The starting design is a nanobody that sits against the strands of its target, the preprotein translocase subunit SecB from a Prolixibacteraceae bacterium, and reaches a neighboring helix. Every structure and binding effect described here is computed, and none has been measured.

Target: MEQVNINFQLKGIELLDINLNSPQIPLNPERIYNFNINIEQRISKEEKLVIVITSIDLVHEPDKQCHATIKTSCIFFVENILDFVSANSQQIDLPEHFIITLNSISLSTTRGIMFSQFKGTFMHHVLLPILDPSTLKLTKLDAE

Starting nanobody: EVQLVESGGGLVQAGGSLRLSCVASGITSGLYFMAWYRQPPGNERDWVATIVSNLTLYADSVKGRFTVSRDNAKNTLYLQMNSLEPEDTATYYCWDLYREIWGQGTLVTVSS

The two are predicted to dock like this:
Amino acid sequence: MEQVNINFQLKGIELLDINLNSPQIPLNPERIYNFNINIEQRISKEEKLVIVITSIDLVHEPDKQCHATIKTSCIFFVENILDFVSANSQQIDLPEHFIITLNSISLSTTRGIMFSQFKGTFMHHVLLPILDPSTLKLTKLDAE
Amino acid sequence: EVQLVESGGGLVQAGGSLRLSCVASGITSGLYFMAWYRQPPGNERDWVATIVSNLTLYADSVKGRFTVSRDNAKNTLYLQMNSLEPEDTATYYCWDLYREIWGQGTLVTVSS
């Protein structure tokens, strides 16, 4: 069985939004955040683009309050994206392993952005953990 | 509520130029994922140009004649249209790919 190779490039990165809600009391150095992560995609057949948008809410475990939110995007050019158009629906149907790959790159990029943005703030020790790639397959795969 | 409003359309002779504007209201972040589409009379809406981050892309029919740009300080997307041909006659729409909203359109008529 032949595997279809997917030729893609990272073309852009954007910080779409960031909010920091500083508590009045210094944080416990053992910090404990729950990371609520949402990853979604926008696909454009005409431009051969997949835009992965990552939203993360950082909820401080002891006080249950959101201390930070961040939203980023990674813009991928997929040269052979049209190989994945369904014959019956005209929708793009990307392979699961490729979705996981794009989401993994996007999370790693977001980790770097968070590190840079949190430097010099009350969040300066917070780092997005490494996640199981199998959890990254949930996406929205519609073209408009 | 986010809204997109196009302007700058009108009647122009073949070979002429127009600059379209699309002003976004109700947004707090920049216009990072924007496109221009056009709908010729009696036809479906066709892709014209896209600007995503600093990447610009054009349909083959407008390459070299049209330039998309934006000014995030003014929340405005632009389409500079040069060397206009009668086949460019259409209602032009801006599209926000991220927010998935359309503008109301601006009519461009190119006379021979």

Numbering is sequential along each chain, with no antibody scheme applied. In the binder's first loop, CDR1, Tyr32 and Phe33 cover a largely hydrophobic patch that includes target Leu16, Ile51 and Ile75. In CDR2, Ser53 hydrogen-bonds to target Glu14, while Thr50 joins framework Trp47 in bonding to target Glu47. CDR3 meets target Arg42 through Tyr98 and Glu100.

## Candidate 1: positions 32 and 50

Alanine in place of Tyr32, with proline in place of Thr50, is predicted to be damaging. No reliable binding arrangement emerges. Alanine lacks the ring that lay against target Glu14 and Leu16, and proline lacks the hydroxyl suited to target Glu47, so either could be responsible.

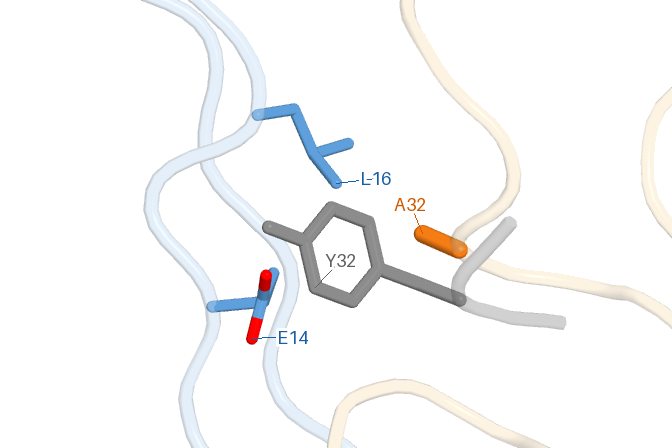
Alanine in place of Tyr32 near target Glu14 and Leu16, with the old side chain gray, the new one orange and target residues blue. Throughout, dashed lines are the polar contacts of just the one model drawn; the description keeps to bonds found in a majority of the models.

## Candidate 2: position 33

Tyrosine in place of Phe33 is computed to be unfavorable, and the nanobody's placement becomes uncertain. The original ring rests on target Leu16, Ile51, Ser73 and Ile75. In this mostly nonpolar setting, an added hydroxyl may lack room or a partner.

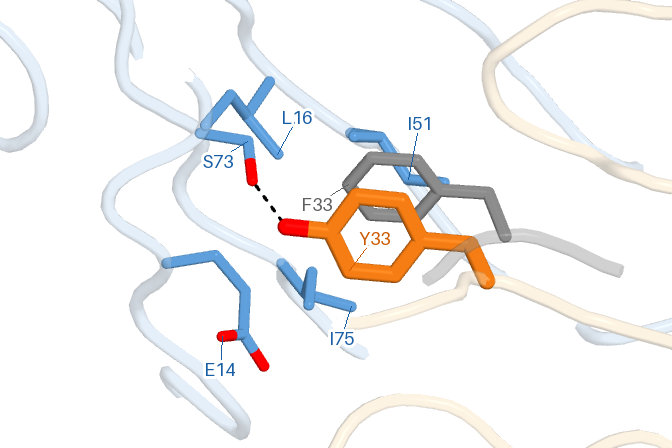
Tyrosine in place of Phe33, with target Leu16, Ile51, Ser73 and Ile75.

## Candidate 3: positions 97 and 98

Tryptophan in place of Leu97 and lysine in place of Tyr98 are together predicted to be damaging. Leu97 only grazes the target, but Tyr98 leans on target Ile53 and hydrogen-bonds to target Lys71 and Arg42. A lysine might be repelled by those positive neighbors, though the complex is too uncertain to tell.

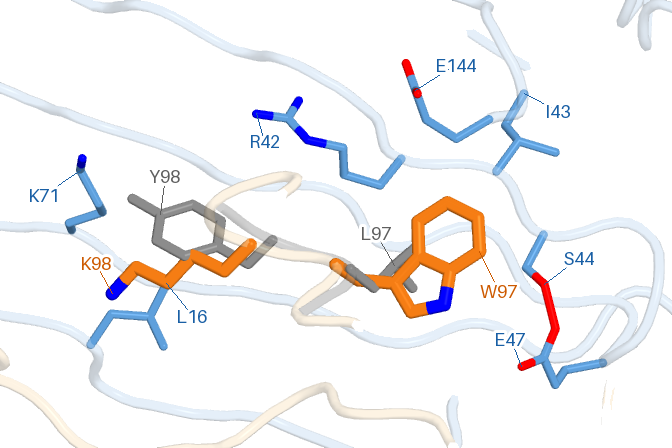
Tryptophan in place of Leu97 and lysine in place of Tyr98, overlaid on the earlier pose near target Arg42 and Lys71.

## Candidate 4: positions 32 and 100

With lysine in place of Tyr32 and aspartate in place of Glu100, the result is computed to be unfavorable. No dependable complex forms. Lysine gives up the ring on target Leu16, and aspartate, though still negative, may be too short to keep the salt bridge with target Arg42.

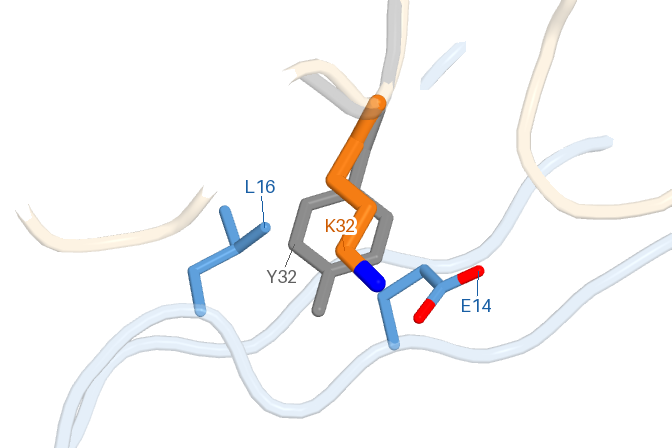
Lysine in place of Tyr32, overlaid on the earlier pose beside target Glu14 and Leu16.

## Candidate 5: positions 53 and 98

Leucine in place of Ser53, paired with isoleucine in place of Tyr98, is predicted to be damaging. Both replacements remove a hydroxyl, from residues that bonded to target Glu14 and Lys71 respectively. The binding geometry is unresolved, and their effects cannot be separated.

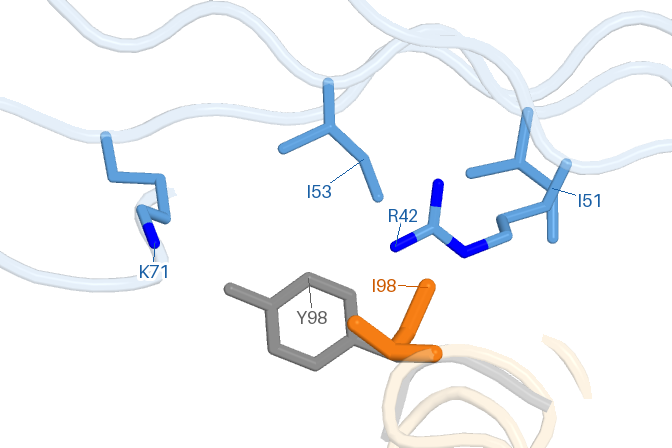
Isoleucine in place of Tyr98, overlaid on the earlier pose among target Arg42, Ile53 and Lys71.

## Candidate 6: position 57

Isoleucine in place of Leu57 is computed to be unfavorable. The leucine rests against target Glu47, and its isomer yields no trustworthy pose. That contact alone does not explain the result, although branching nearer the backbone may fit poorly.

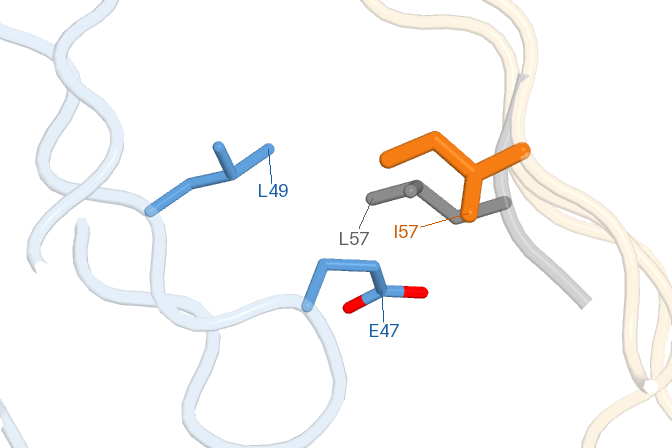
Isoleucine in place of Leu57, beside target Glu47 and Leu49.

## Candidate 7: positions 98 and 100

The combination of isoleucine in place of Tyr98 and glutamine in place of Glu100 is predicted to be damaging. The nanobody finds no convincing position. Isoleucine removes the ring on target Ile53, while neutral glutamine cannot form a salt bridge with target Arg42.

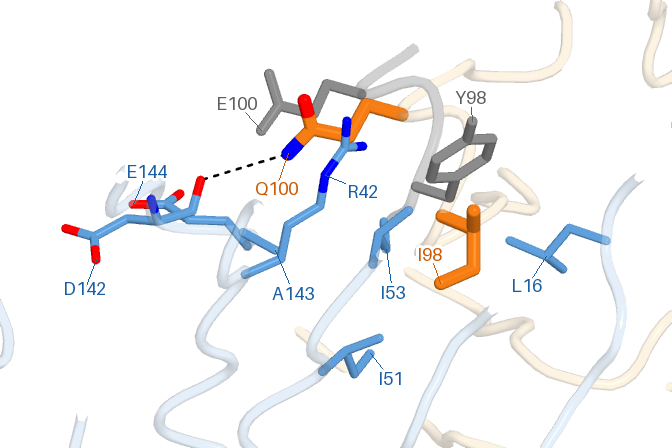
Isoleucine in place of Tyr98 and glutamine in place of Glu100, with target Arg42, Ile51 and Ile53.

## Candidate 8: positions 32 and 97

Phenylalanine in place of Tyr32, alongside threonine in place of Leu97, is computed to be unfavorable. Docking is again uncertain. A ring remains available for target Leu16, but the pair removes a polar group near target Glu14 and hydrophobic bulk near target Ile51; either might matter.

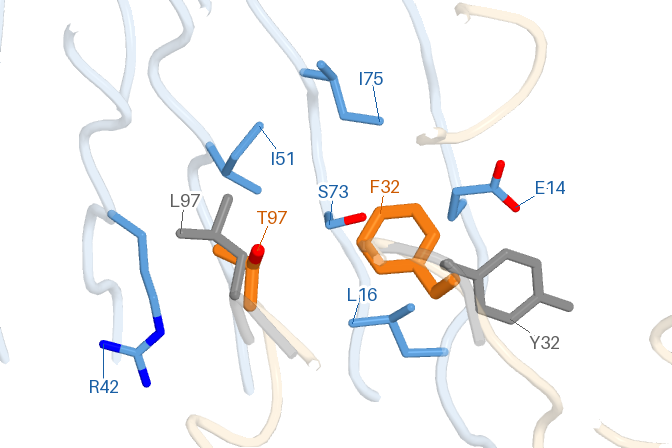
Phenylalanine in place of Tyr32 and threonine in place of Leu97, with target Glu14, Leu16, Arg42 and Ile51.

## Candidate 9: positions 33 and 55

Aspartate in place of Phe33 and isoleucine in place of Leu55 are jointly predicted to be damaging, leaving no credible interface. Leu55 merely brushes target Lys11 and Leu49. The likelier cause is the aspartate, since burying charge against target Leu16, Ile51 and Ile75 would be costly.

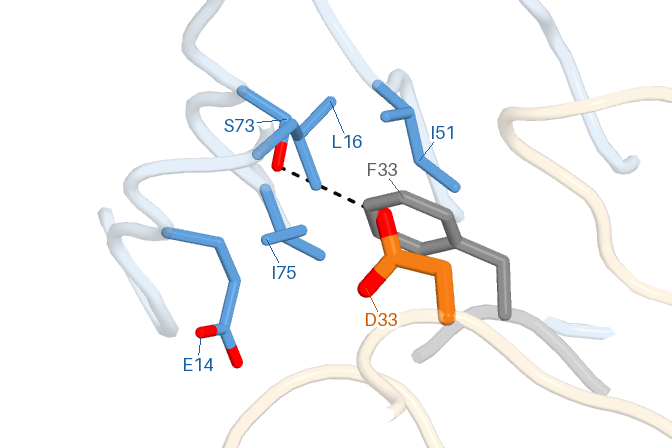
Aspartate in place of Phe33, with target Leu16, Ile51 and Ile75.

## Candidate 10: positions 32 and 50

Putting lysine in place of Tyr32 and histidine in place of Thr50 is computed to be unfavorable. Both could in principle complement the nearby target glutamates, Glu14 and Glu47, yet no clear pose results. Complementary chemistry may not make up for altered shape.

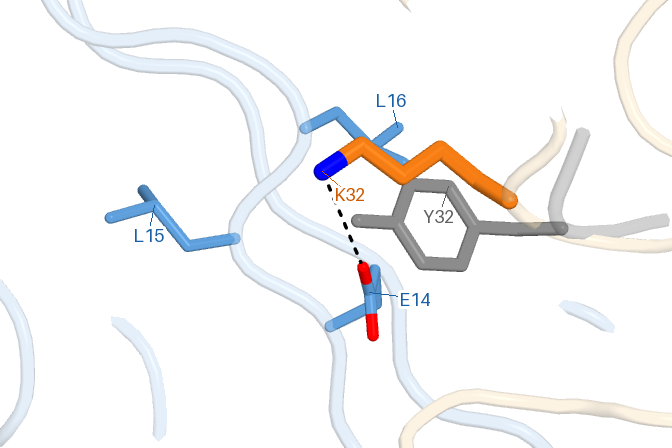
Lysine in place of Tyr32, near target Glu14, Leu15 and Leu16.

## Candidate 11: positions 33 and 55

Methionine in place of Phe33, with lysine in place of Leu55, is predicted to be damaging. The complex cannot be modelled reliably. Flexible methionine may cover target Ile51 less well than a ring, and the new lysine could repel target Lys11. The starting nanobody remains the best design so far.

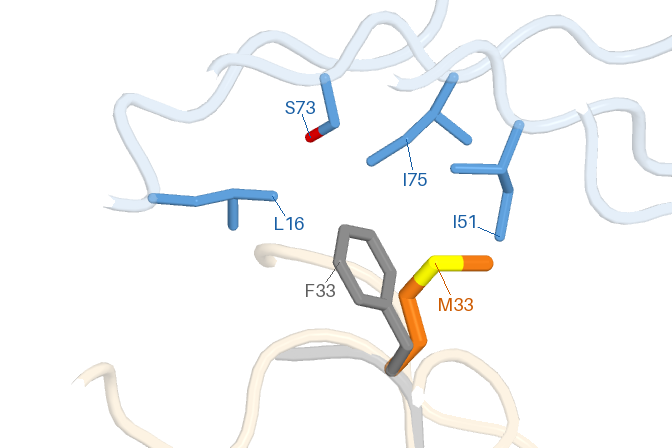
Methionine in place of Phe33, overlaid on the earlier pose near target Leu16, Ile51 and Ile75.

## Candidate 12: positions 55 and 97

Phenylalanine in place of both Leu55 and Leu97 is predicted to be strongly advantageous. Where the leucines made only glancing contact, Phe55 now rests on target Lys11, and Phe97 lies against target Arg42 and Ile51, with a backbone hydrogen bond to Arg42. The rings plausibly fill loose space along the hydrocarbon parts of those side chains, though neither can be credited alone.

Neighbors also adjust. Binder Phe33 trades target Ile75 for Leu49, and binder Tyr98 gains target Leu16 and Ile51. Binder Val52 leaves target Leu49, and binder Ser53 loses its bond to target Glu14. Both replacements are carried forward.

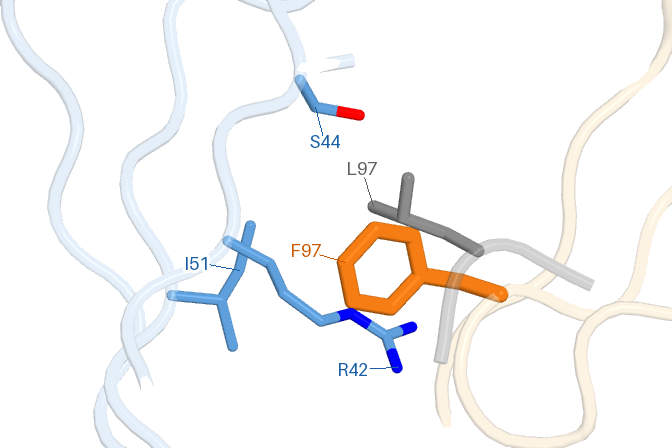
Phenylalanine in place of Leu97, with target Arg42, Ser44 and Ile51.

## Candidate 13: positions 32 and 53

Against this new baseline, histidine in place of Tyr32 with alanine in place of Ser53 is computed to be favorable. His32 keeps a ring on target Glu14 and Leu16 and adds a hydrogen bond to Glu14. Ala53 bonds to the same residue through backbone, where the serine had been scarcely in contact. Better pairing with Glu14 probably explains the joint gain, and this becomes the best design so far.

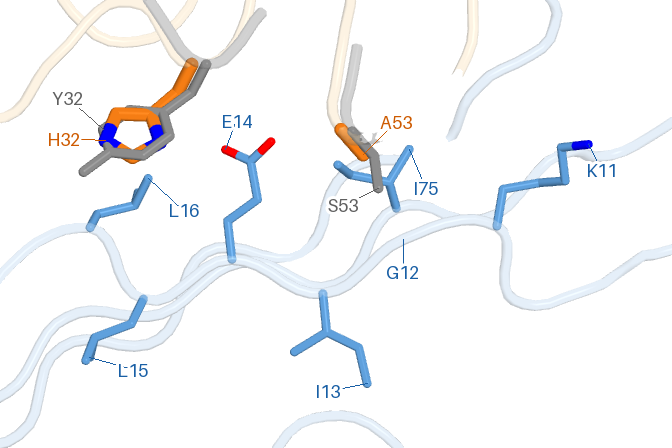
Histidine in place of Tyr32 and alanine in place of Ser53, with target Lys11, Glu14 and Leu16.

## Candidate 14: position 98

Methionine in place of Tyr98 is predicted to be severely damaging. By now the tyrosine lies across target Leu16, Ile51, Ile53 and Ser73 and hydrogen-bonds to Ser73. Methionine gives no settled pose, suggesting that hydrophobicity alone is insufficient here.

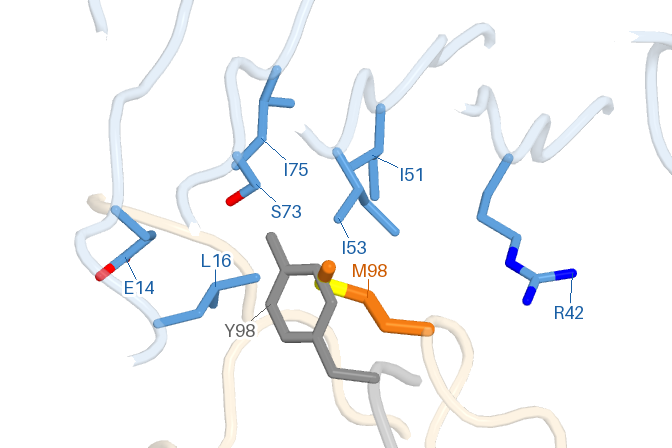
Methionine in place of Tyr98, among target Leu16, Ile51, Ile53 and Ser73.

## Candidate 15: position 33

Glutamine in place of Phe33 is computed to be highly unfavorable. It keeps contact with target Ile51 but loses target Leu49, and binder Tyr98 also slips off Ile51. The ring at 33 thus appears to support a neighbor's packing as well as its own.

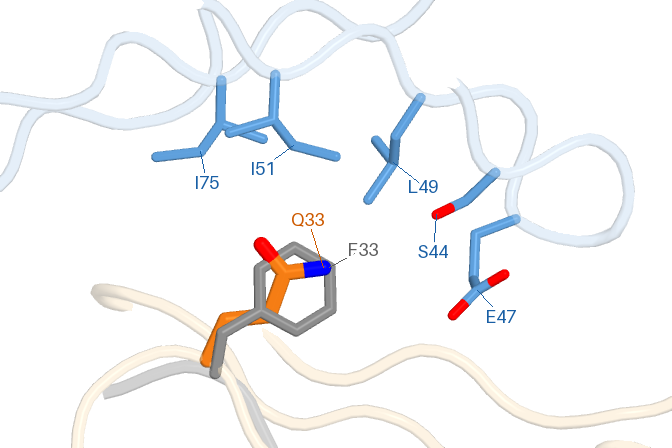
Glutamine in place of Phe33, with target Leu49 and Ile51.

## Candidate 16: position 98

Aspartate in place of Tyr98 is predicted to be very damaging, with no well-defined complex. A short, charged side chain presumably cannot cover target Leu16, Ile51 and Ile53 as the ring does.

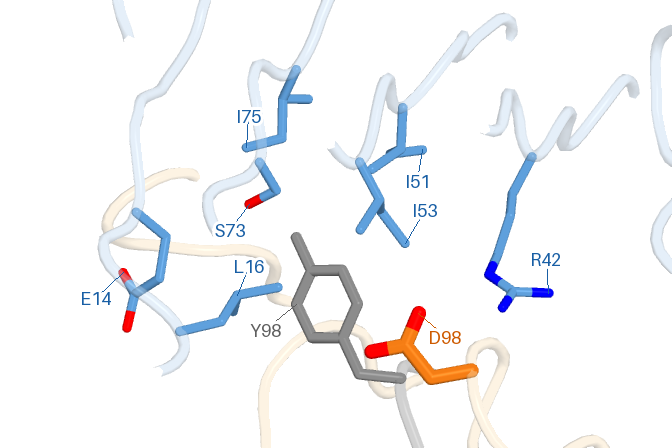
Aspartate in place of Tyr98, among target Leu16, Ile51, Ile53 and Ser73.

## Candidate 17: positions 57 and 98

Tyrosine in place of Leu57, together with lysine in place of Tyr98, is computed to be strongly unfavorable. The pose becomes unreliable. Tyrosine may crowd target Glu47 and Leu49, where the leucine fits, but losing Tyr98 could suffice, given candidates 14 and 16.

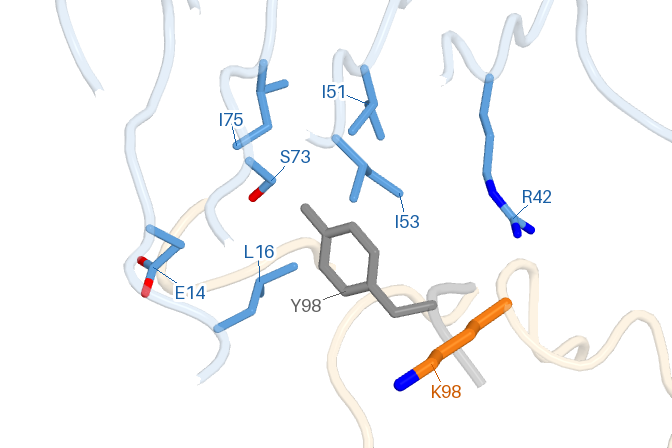
Lysine in place of Tyr98, near target Leu16, Arg42, Ile51 and Ile53.

## Candidate 18: position 33

Tyrosine in place of Phe33, made in the best design so far, is predicted to be advantageous and is kept. The ring stays on target Leu49 and Ile51, and the residue adds hydrogen bonds to target Ser44 and Glu47. The same replacement was computed to be unfavorable in candidate 2. Since then the ring's contacts have shifted, which probably brings polar partners within reach of the hydroxyl.

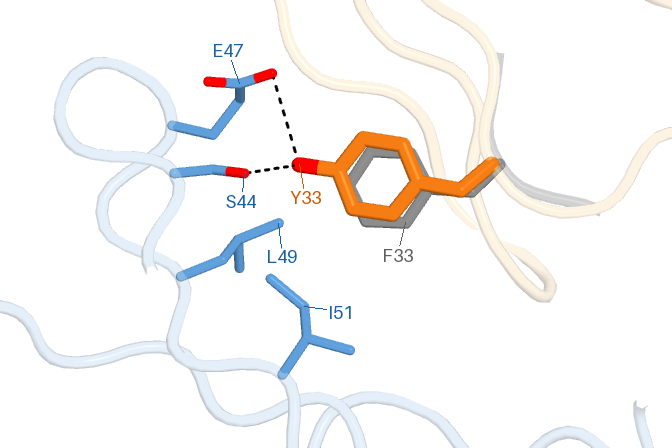
Tyrosine in place of Phe33, with target Ser44, Glu47, Leu49 and Ile51.

## The resulting design

Candidate 18 is the best overall, carrying His32, Tyr33, Ala53, Phe55 and Phe97. It is predicted to be strongly advantageous relative to the start, and its interface is modelled with confidence.

Final nanobody: EVQLVESGGGLVQAGGSLRLSCVASGITSGLHYMAWYRQPPGNERDWVATIVANFTLYADSVKGRFTVSRDNAKNTLYLQMNSLEPEDTATYYCWDFYREIWGQGTLVTVSS

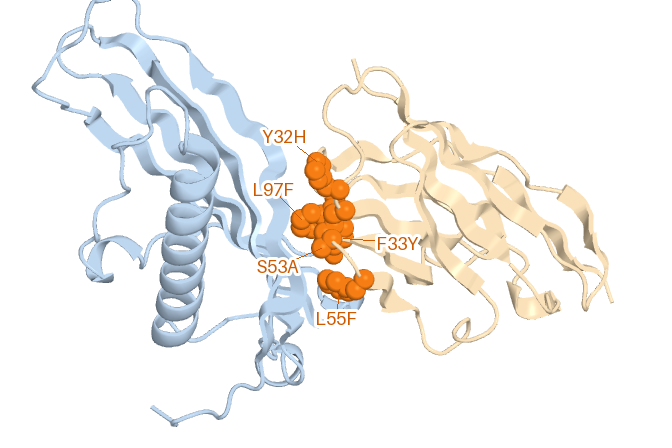
The whole final complex, with the target pale blue, the binder pale orange and side chains that differ from the start as orange spheres.

The predictions favor aromatic cover over the target's hydrophobic strands, with hydrogen bonds around the edges. Binder positions 33 and 98 are central, and tyrosine suits both: Tyr33 links the target's Leu49 and Ile51 to its Ser44 and Glu47, while Tyr98 spans target Leu16, Ile51 and Ile53 and bonds to target Ser73 and Glu14. Tyrosine at 33 is favored only with the other replacements present.

Phenylalanines at 55 and 97 are favored as a pair, reaching target Lys11 and Arg42. So are a small polar ring at 32 and alanine at 53 beside target Glu14, although His32 shows only packing in the final model. Binder Trp47, Thr50 and Leu57 remain around target Glu47. Binder Glu100 keeps its salt bridge to target Arg42, despite lying near the like-charged target Asp142.

The predictions argue most strongly against giving up the rings at 33 and 98, and also against isoleucine at 57. Replacements at 50 and 100 were tried only in pairs, so the case for leaving those positions alone is less certain.